# Reshaping a nanobody against a Rhizophagus NYN domain protein

A methionine sat on one helix of the target, an NYN domain-containing protein from Rhizophagus, where several side chains of the starting nanobody converged on it. Nonpolar residues and a pair of tyrosines made up much of the surrounding site.

Target sequence: MATVNEGLLRIGNWIIMFDLGATALRRSYGSHSRAYQDISQIMAYYGFVRIQYSVYRHPTGCPLMIACAAIINIRGLHWTAGNFQGNPHVREIRIAIQRSQAMVMTPFVRGGPLPFIPLW

Starting nanobody: EVQLVESGGGLVQAGGSLRLSCAASGSISSIYLAGWYRQAPGKQRVVVASINSGGKTAYSNSVKGRFTISRDNAKNTVYLQMNSLKPEDTAVYYCWLLDGDYRLYWGQGTQVTVSS

All structures and binding effects described here came from computation, not from measurement. Every swap was made in the binder, whose residues are numbered sequentially rather than by an antibody scheme.

## 1. Lys56Arg and Tyr59Met

In the binder's CDR2 loop, Lys56 rested against target Glu6, and Tyr59 grazed target Ile11. For this variant, predicted affinity fell far below that of the starting design. No reliable bound arrangement emerged, so contacts could not explain the loss.

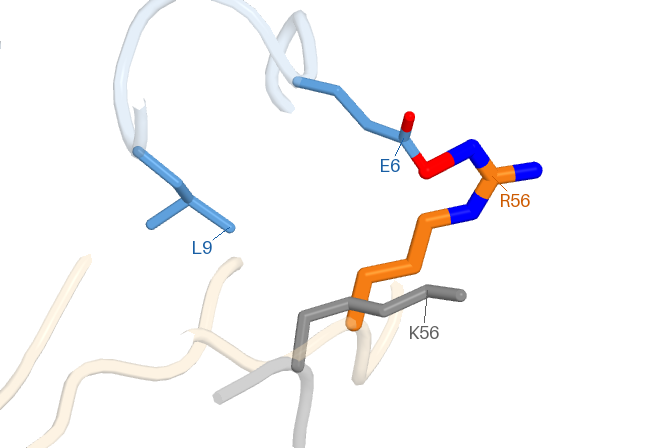
Lys56Arg near target Glu6 and Leu9, with the old side chain gray, the new one orange and target residues blue. The close-ups each come from a single predicted structure, whose polar contacts are dashed; the text follows the consensus of the predictions, so the two can differ.

## 2. Leu33Glu and Leu104Ala

Leu33 in CDR1 lay against target Pro63 and Met65, while Leu104 in CDR3 met target Tyr45 and Tyr46 through packing and backbone hydrogen bonds. Carrying these swaps, the nanobody was predicted to be a much weaker binder. Its placement was uncertain, but a charge beside nonpolar residues and a shortened side chain beside the tyrosines could each have been costly.

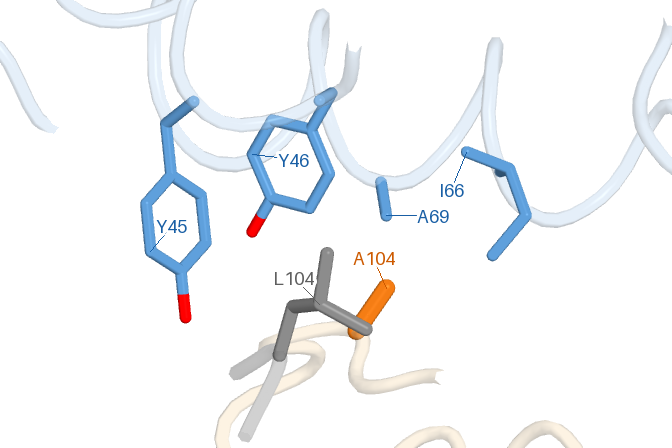
Leu104Ala beside target Tyr45, Tyr46, Ile66 and Ala69.

## 3. Asn52Tyr and Tyr102Ser

Asn52 in CDR2 touched target Leu9. Tyr102 in CDR3 contacted target Met65 and Ile72, with backbone hydrogen bonds to target Tyr46 and Asn73. Modelled binding got much worse, leaving no dependable structure. Serine may have left nonpolar surface uncovered, or the new tyrosine may have crowded CDR2.

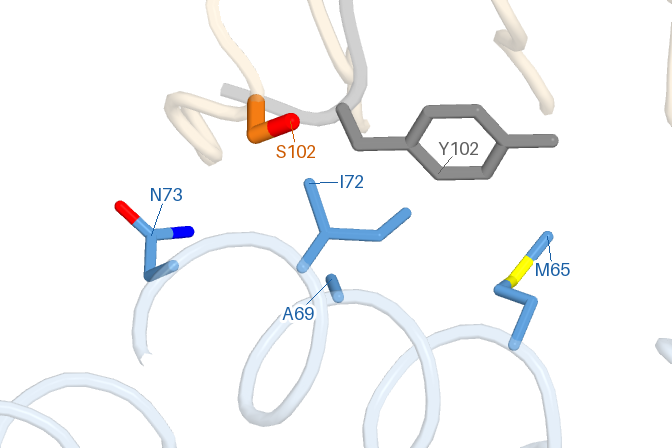
Tyr102Ser with target Met65, Ala69, Ile72 and Asn73.

## 4. Tyr32Asp and Leu33Asn

Both original CDR1 residues leaned on target Met65, and Tyr32 also hydrogen-bonded to target Asn5. The variant was computed to bind far worse than the start and could not be placed with confidence. Short polar side chains were probably poor partners for a greasy methionine.

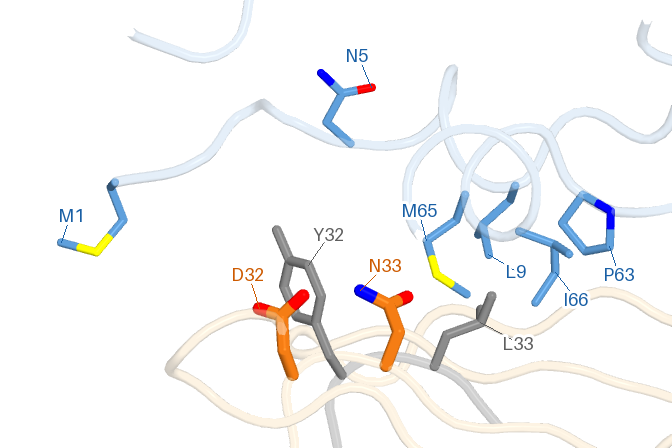
Tyr32Asp and Leu33Asn near target Asn5, Pro63 and Met65.

## 5. Tyr59Trp and Tyr102Ile

Binder Tyr59 brushed target Ile11, and binder Tyr102 spanned target Met65 and Ile72. The predicted outcome was a large loss of affinity, with no trustworthy complex. As in variant 3, removing the ring at 102 was a plausible cause, although a second swap again clouded the reading.

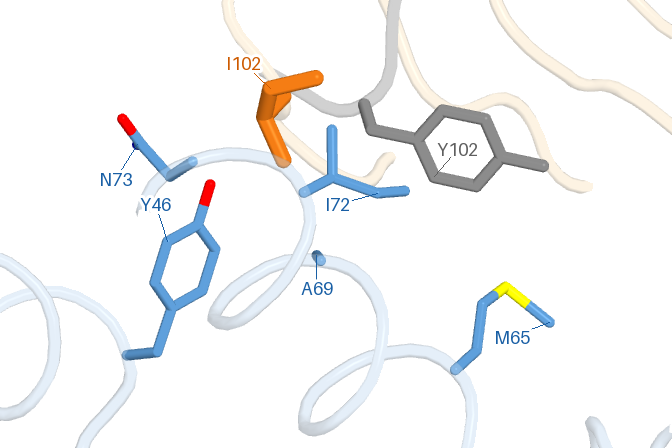
Tyr102Ile among target Tyr46, Met65, Ile72 and Asn73.

## 6. Ser50Arg and Leu98Val

Ser50 in CDR2 just reached target Leu9 and Pro63, while Leu98 in CDR3 nestled against target Met65 and Ala69. With these swaps, the binder was expected to hold the target less firmly. The new contacts were unresolved; arginine may have been too large, or valine too short.

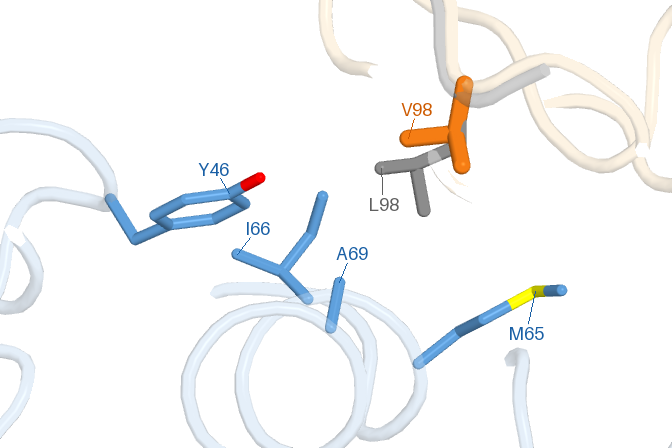
Leu98Val laid onto the earlier design's pose, near target Met65, Ile66 and Ala69.

## 7. Leu33Asn and Leu104Ile

Binder Leu33 covered target Pro63 and Met65, and binder Leu104 adjoined the target's tyrosine pair. Predicted affinity dropped steeply relative to the start, still the best design so far. No convincing complex formed. Leu33Asn had also appeared in variant 4, which cast suspicion on polarity at that position.

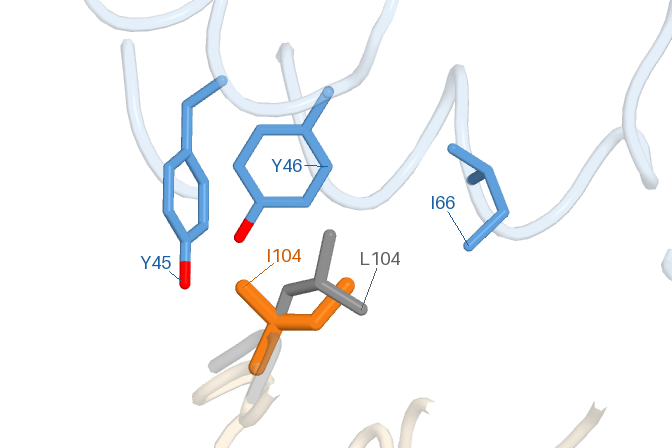
Leu104Ile laid onto the earlier design's pose, beside target Tyr45, Tyr46 and Ile66.

## 8. Trp96Phe and Leu104Ile

Trp96 in CDR3 pressed on target Pro63 and Ile66, and Leu104 on target Tyr45 and Tyr46. This variant was predicted to be a stronger binder and became the best design so far.

Phe96 only skimmed target Ile66, which binder Leu33 now contacted. Ile104 still touched both tyrosines but lost the backbone hydrogen bond to target Tyr46, and binder Tyr32 lost its bond to target Asn5. These contacts did not readily explain the gain, though the smaller ring may have let its neighbours settle. Tolerance of Ile104 here pointed further toward Asn33 as the problem in variant 7.

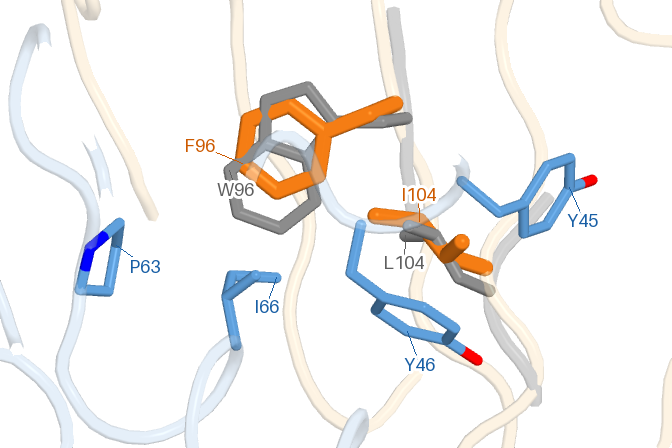
Trp96Phe and Leu104Ile with target Tyr45, Tyr46, Pro63 and Ile66.

## 9. Tyr102Asn and Ile104Leu

Binder Tyr102 now lay on target Ala69 and Ile72, and binder Ile104 on the tyrosine pair. With both swapped, computed binding got worse than in variant 8. Leu104 matched isoleucine's contacts, whereas Asn102 kept its packing partners but lost the backbone hydrogen bond to target Asn73. The ring may have helped position the loop for that bond.

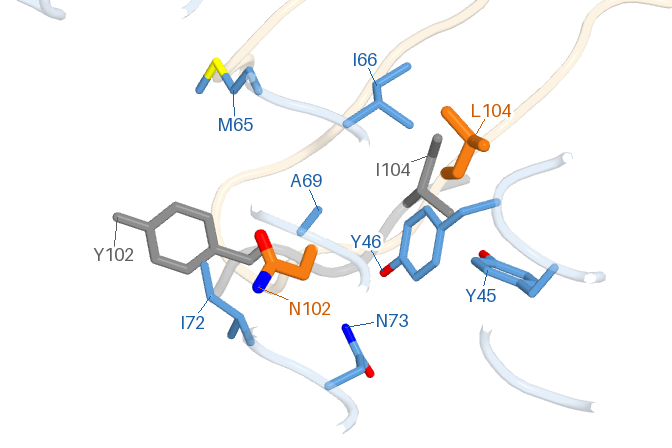
Tyr102Asn and Ile104Leu near target Tyr45, Tyr46, Ile72 and Asn73.

## 10. Lys56Pro and Leu98Phe

In variant 8, binder Lys56 formed a salt bridge with target Glu6, and binder Leu98 touched target Met65 and Ala69. Carrying these swaps, the nanobody was modelled to bind far worse, with no settled position. Proline could have distorted CDR2, or phenylalanine could have overfilled the space against the helix.

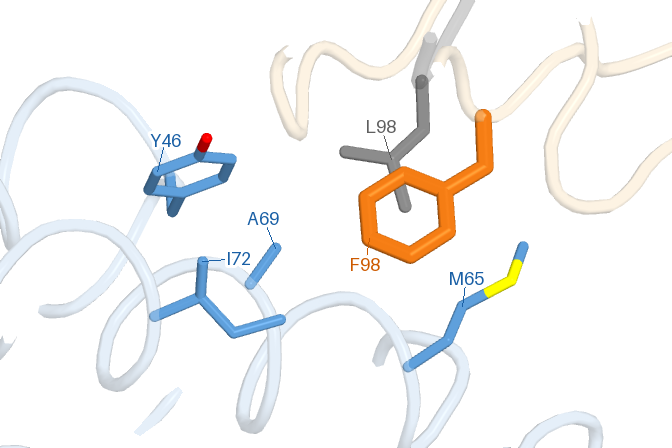
Leu98Phe beside target Tyr46, Met65, Ala69 and Ile72.

## 11. Ser50Tyr and Leu98Ile

Binder Ser50 made glancing contact with target Leu9 and Pro63, and binder Leu98 sat on target Met65 and Ala69. The prediction was a large loss of affinity, without a credible structure. Echoing variant 6, either bulk at 50 or branching near the backbone at 98 may have spoiled the fit.

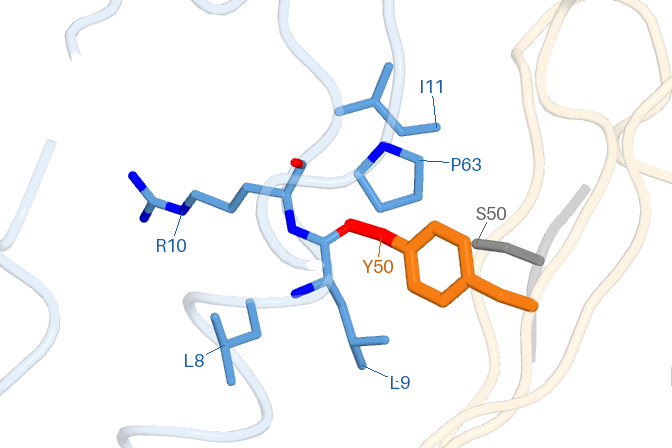
Ser50Tyr near target Leu9, Ile11 and Pro63.

## 12. Leu33Val and Asp101Trp

Binder Leu33 reached target Pro63, Met65 and Ile66, while Asp101 in CDR3 had no lasting target contact. The binder's predicted hold became much looser, and its placement unreliable. Valine was perhaps too short for this patch, although the tryptophan could not be excluded as the cause.

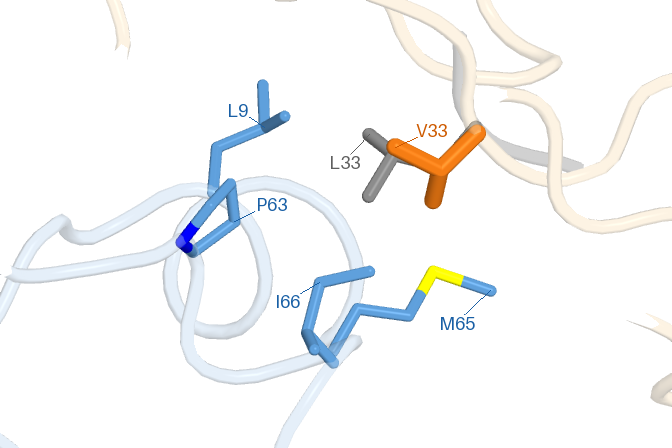
Leu33Val laid onto the earlier design's pose, with target Pro63, Met65 and Ile66.

## 13. Lys56Thr and Ile104Leu

Binder Lys56 paired with target Glu6, and binder Ile104 met target Tyr45 and Tyr46. Predicted affinity rose relative to variant 8, and both swaps were carried forward.

Thr56 gave up the salt bridge and packed against target Leu9, while contacts at 104 were unchanged. Exposed salt bridges often contribute little, so the nonpolar contact may have been a favorable trade. Because variant 9 also carried Ile104Leu, its loss now looked more attributable to Asn102.

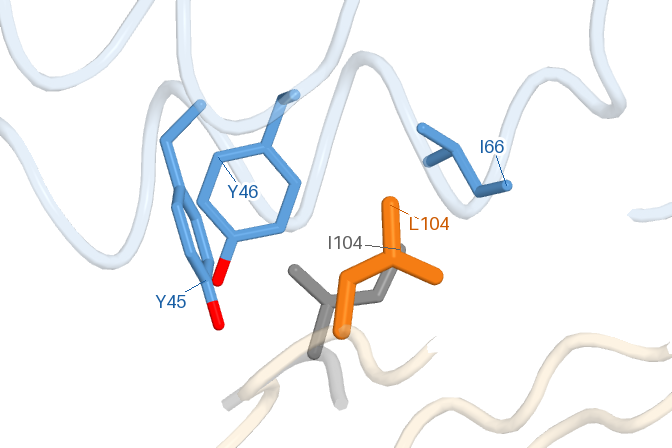
Ile104Leu against target Tyr45, Tyr46 and Ile66.

## 14. Ser50Asn and Thr57Val

Both original CDR2 residues lightly touched target Leu9, and Ser50 also grazed target Pro63. This nanobody was predicted to be a far weaker binder than variant 13. Asn50 sat more closely on target Pro63, and Val57 remained marginal. The contacts offered no clear explanation, but every enlargement of Ser50 had accompanied a loss, suggesting limited room.

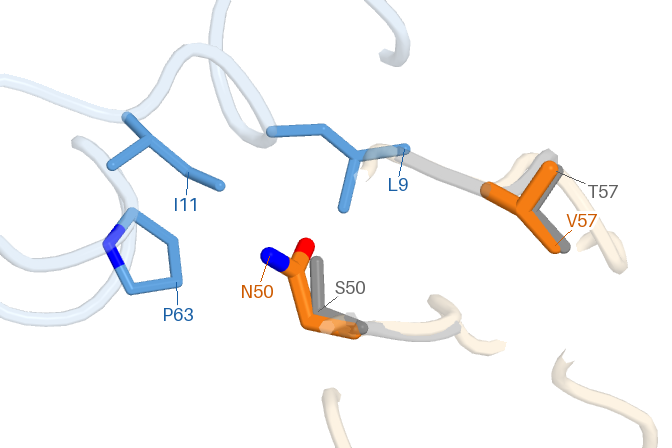
Ser50Asn and Thr57Val near target Leu9, Ile11 and Pro63.

## 15. Asn52Ser and Asp101Tyr

Binder Asn52 rested on target Leu9, while binder Asp101 lacked a steady partner. Here modelled binding got better, giving a new best design so far. Ser52 contacted target Val4 as well as Leu9, and Tyr101 brushed target Ile72. A closer approach by CDR2, or an uncharged ring near that isoleucine, could have helped.

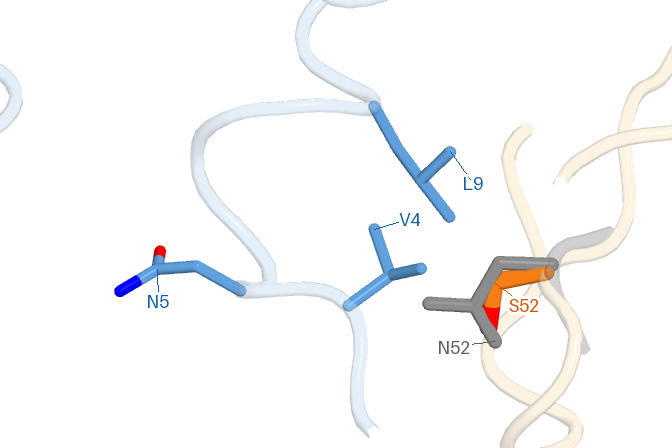
Asn52Ser beside target Val4, Asn5 and Leu9.

## 16. Ser52Thr and Leu104Ala

Binder Ser52 touched target Val4 and Leu9. Binder Leu104 lay on target Tyr46, with backbone hydrogen bonds to both target tyrosines. The variant was expected to bind far worse than variant 15 and yielded no dependable complex. Sharing Leu104Ala with variant 2 suggested a need for nonpolar bulk there, though threonine's extra methyl may also have interfered.

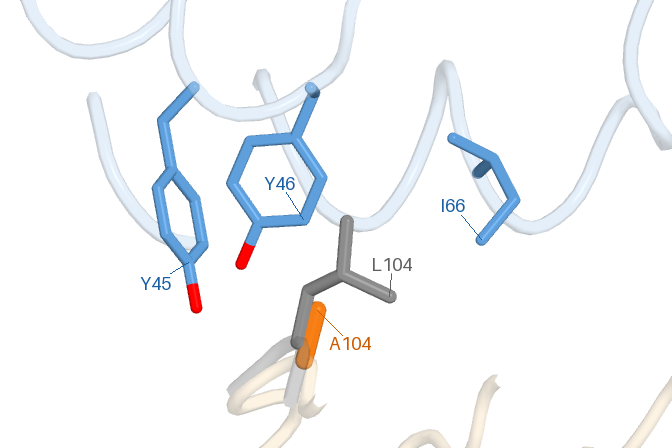
Leu104Ala with target Tyr45, Tyr46 and Ile66.

## 17. Tyr32Leu and Gly54Ser

Binder Tyr32 leaned on target Met65, and Gly54 in CDR2 made no consistent contact. The computed outcome was a gain of affinity over variant 15, and both swaps were kept. Leu32 preserved the methionine contact, while Ser54 hydrogen-bonded to target Asn5. Nonpolar packing apparently sufficed at 32, and the new bond may have added to it.

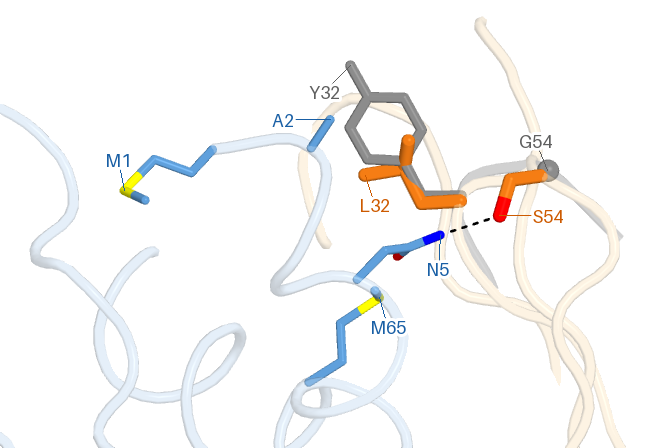
Tyr32Leu and Gly54Ser near target Asn5 and Met65.

## What this target wants from a binder

Variant 17 was the best overall, with predicted binding far better than the start. It carried Tyr32Leu, Asn52Ser, Gly54Ser, Lys56Thr, Trp96Phe and Asp101Tyr, with position 104 back at leucine.

Final nanobody: EVQLVESGGGLVQAGGSLRLSCAASGSISSILLAGWYRQAPGKQRVVVASISSSGTTAYSNSVKGRFTISRDNAKNTVYLQMNSLKPEDTAVYYCFLLDGYYRLYWGQGTQVTVSS

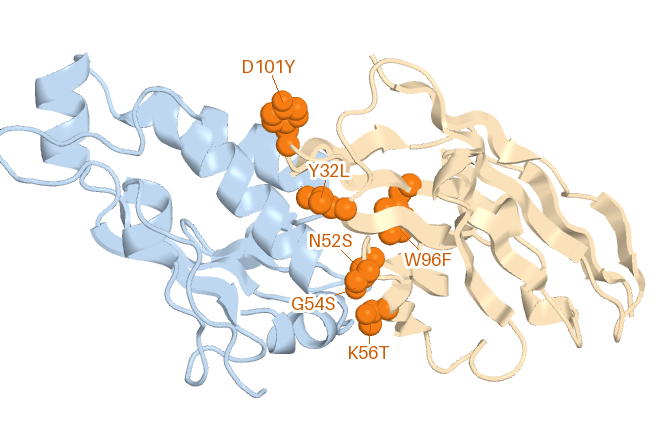
The final complex, with the target pale blue, the binder pale orange and side chains that differ from the start as orange spheres.

The predictions favored leucines at binder positions 32, 33 and 98 around target Met65. They also favored tyrosine at 102 and leucine or isoleucine at 104, where packing accompanied backbone hydrogen bonds to target Tyr45, Tyr46 and Asn73. Binder framework residues 44 to 47, never varied, supplied contacts with target Thr60 and Ile11.

Facing target Asn5, Glu6 and Leu9, the preferred designs had small hydroxyl-bearing residues at 52, 54 and 56, and phenylalanine sufficed at 96 in CDR3. The predictions argued against enlarging Ser50, making Leu33 polar or shorter, reshaping Leu98, removing the ring at 102 and trimming 104 to alanine. Because the swaps came in pairs, each single-position preference remained an inference.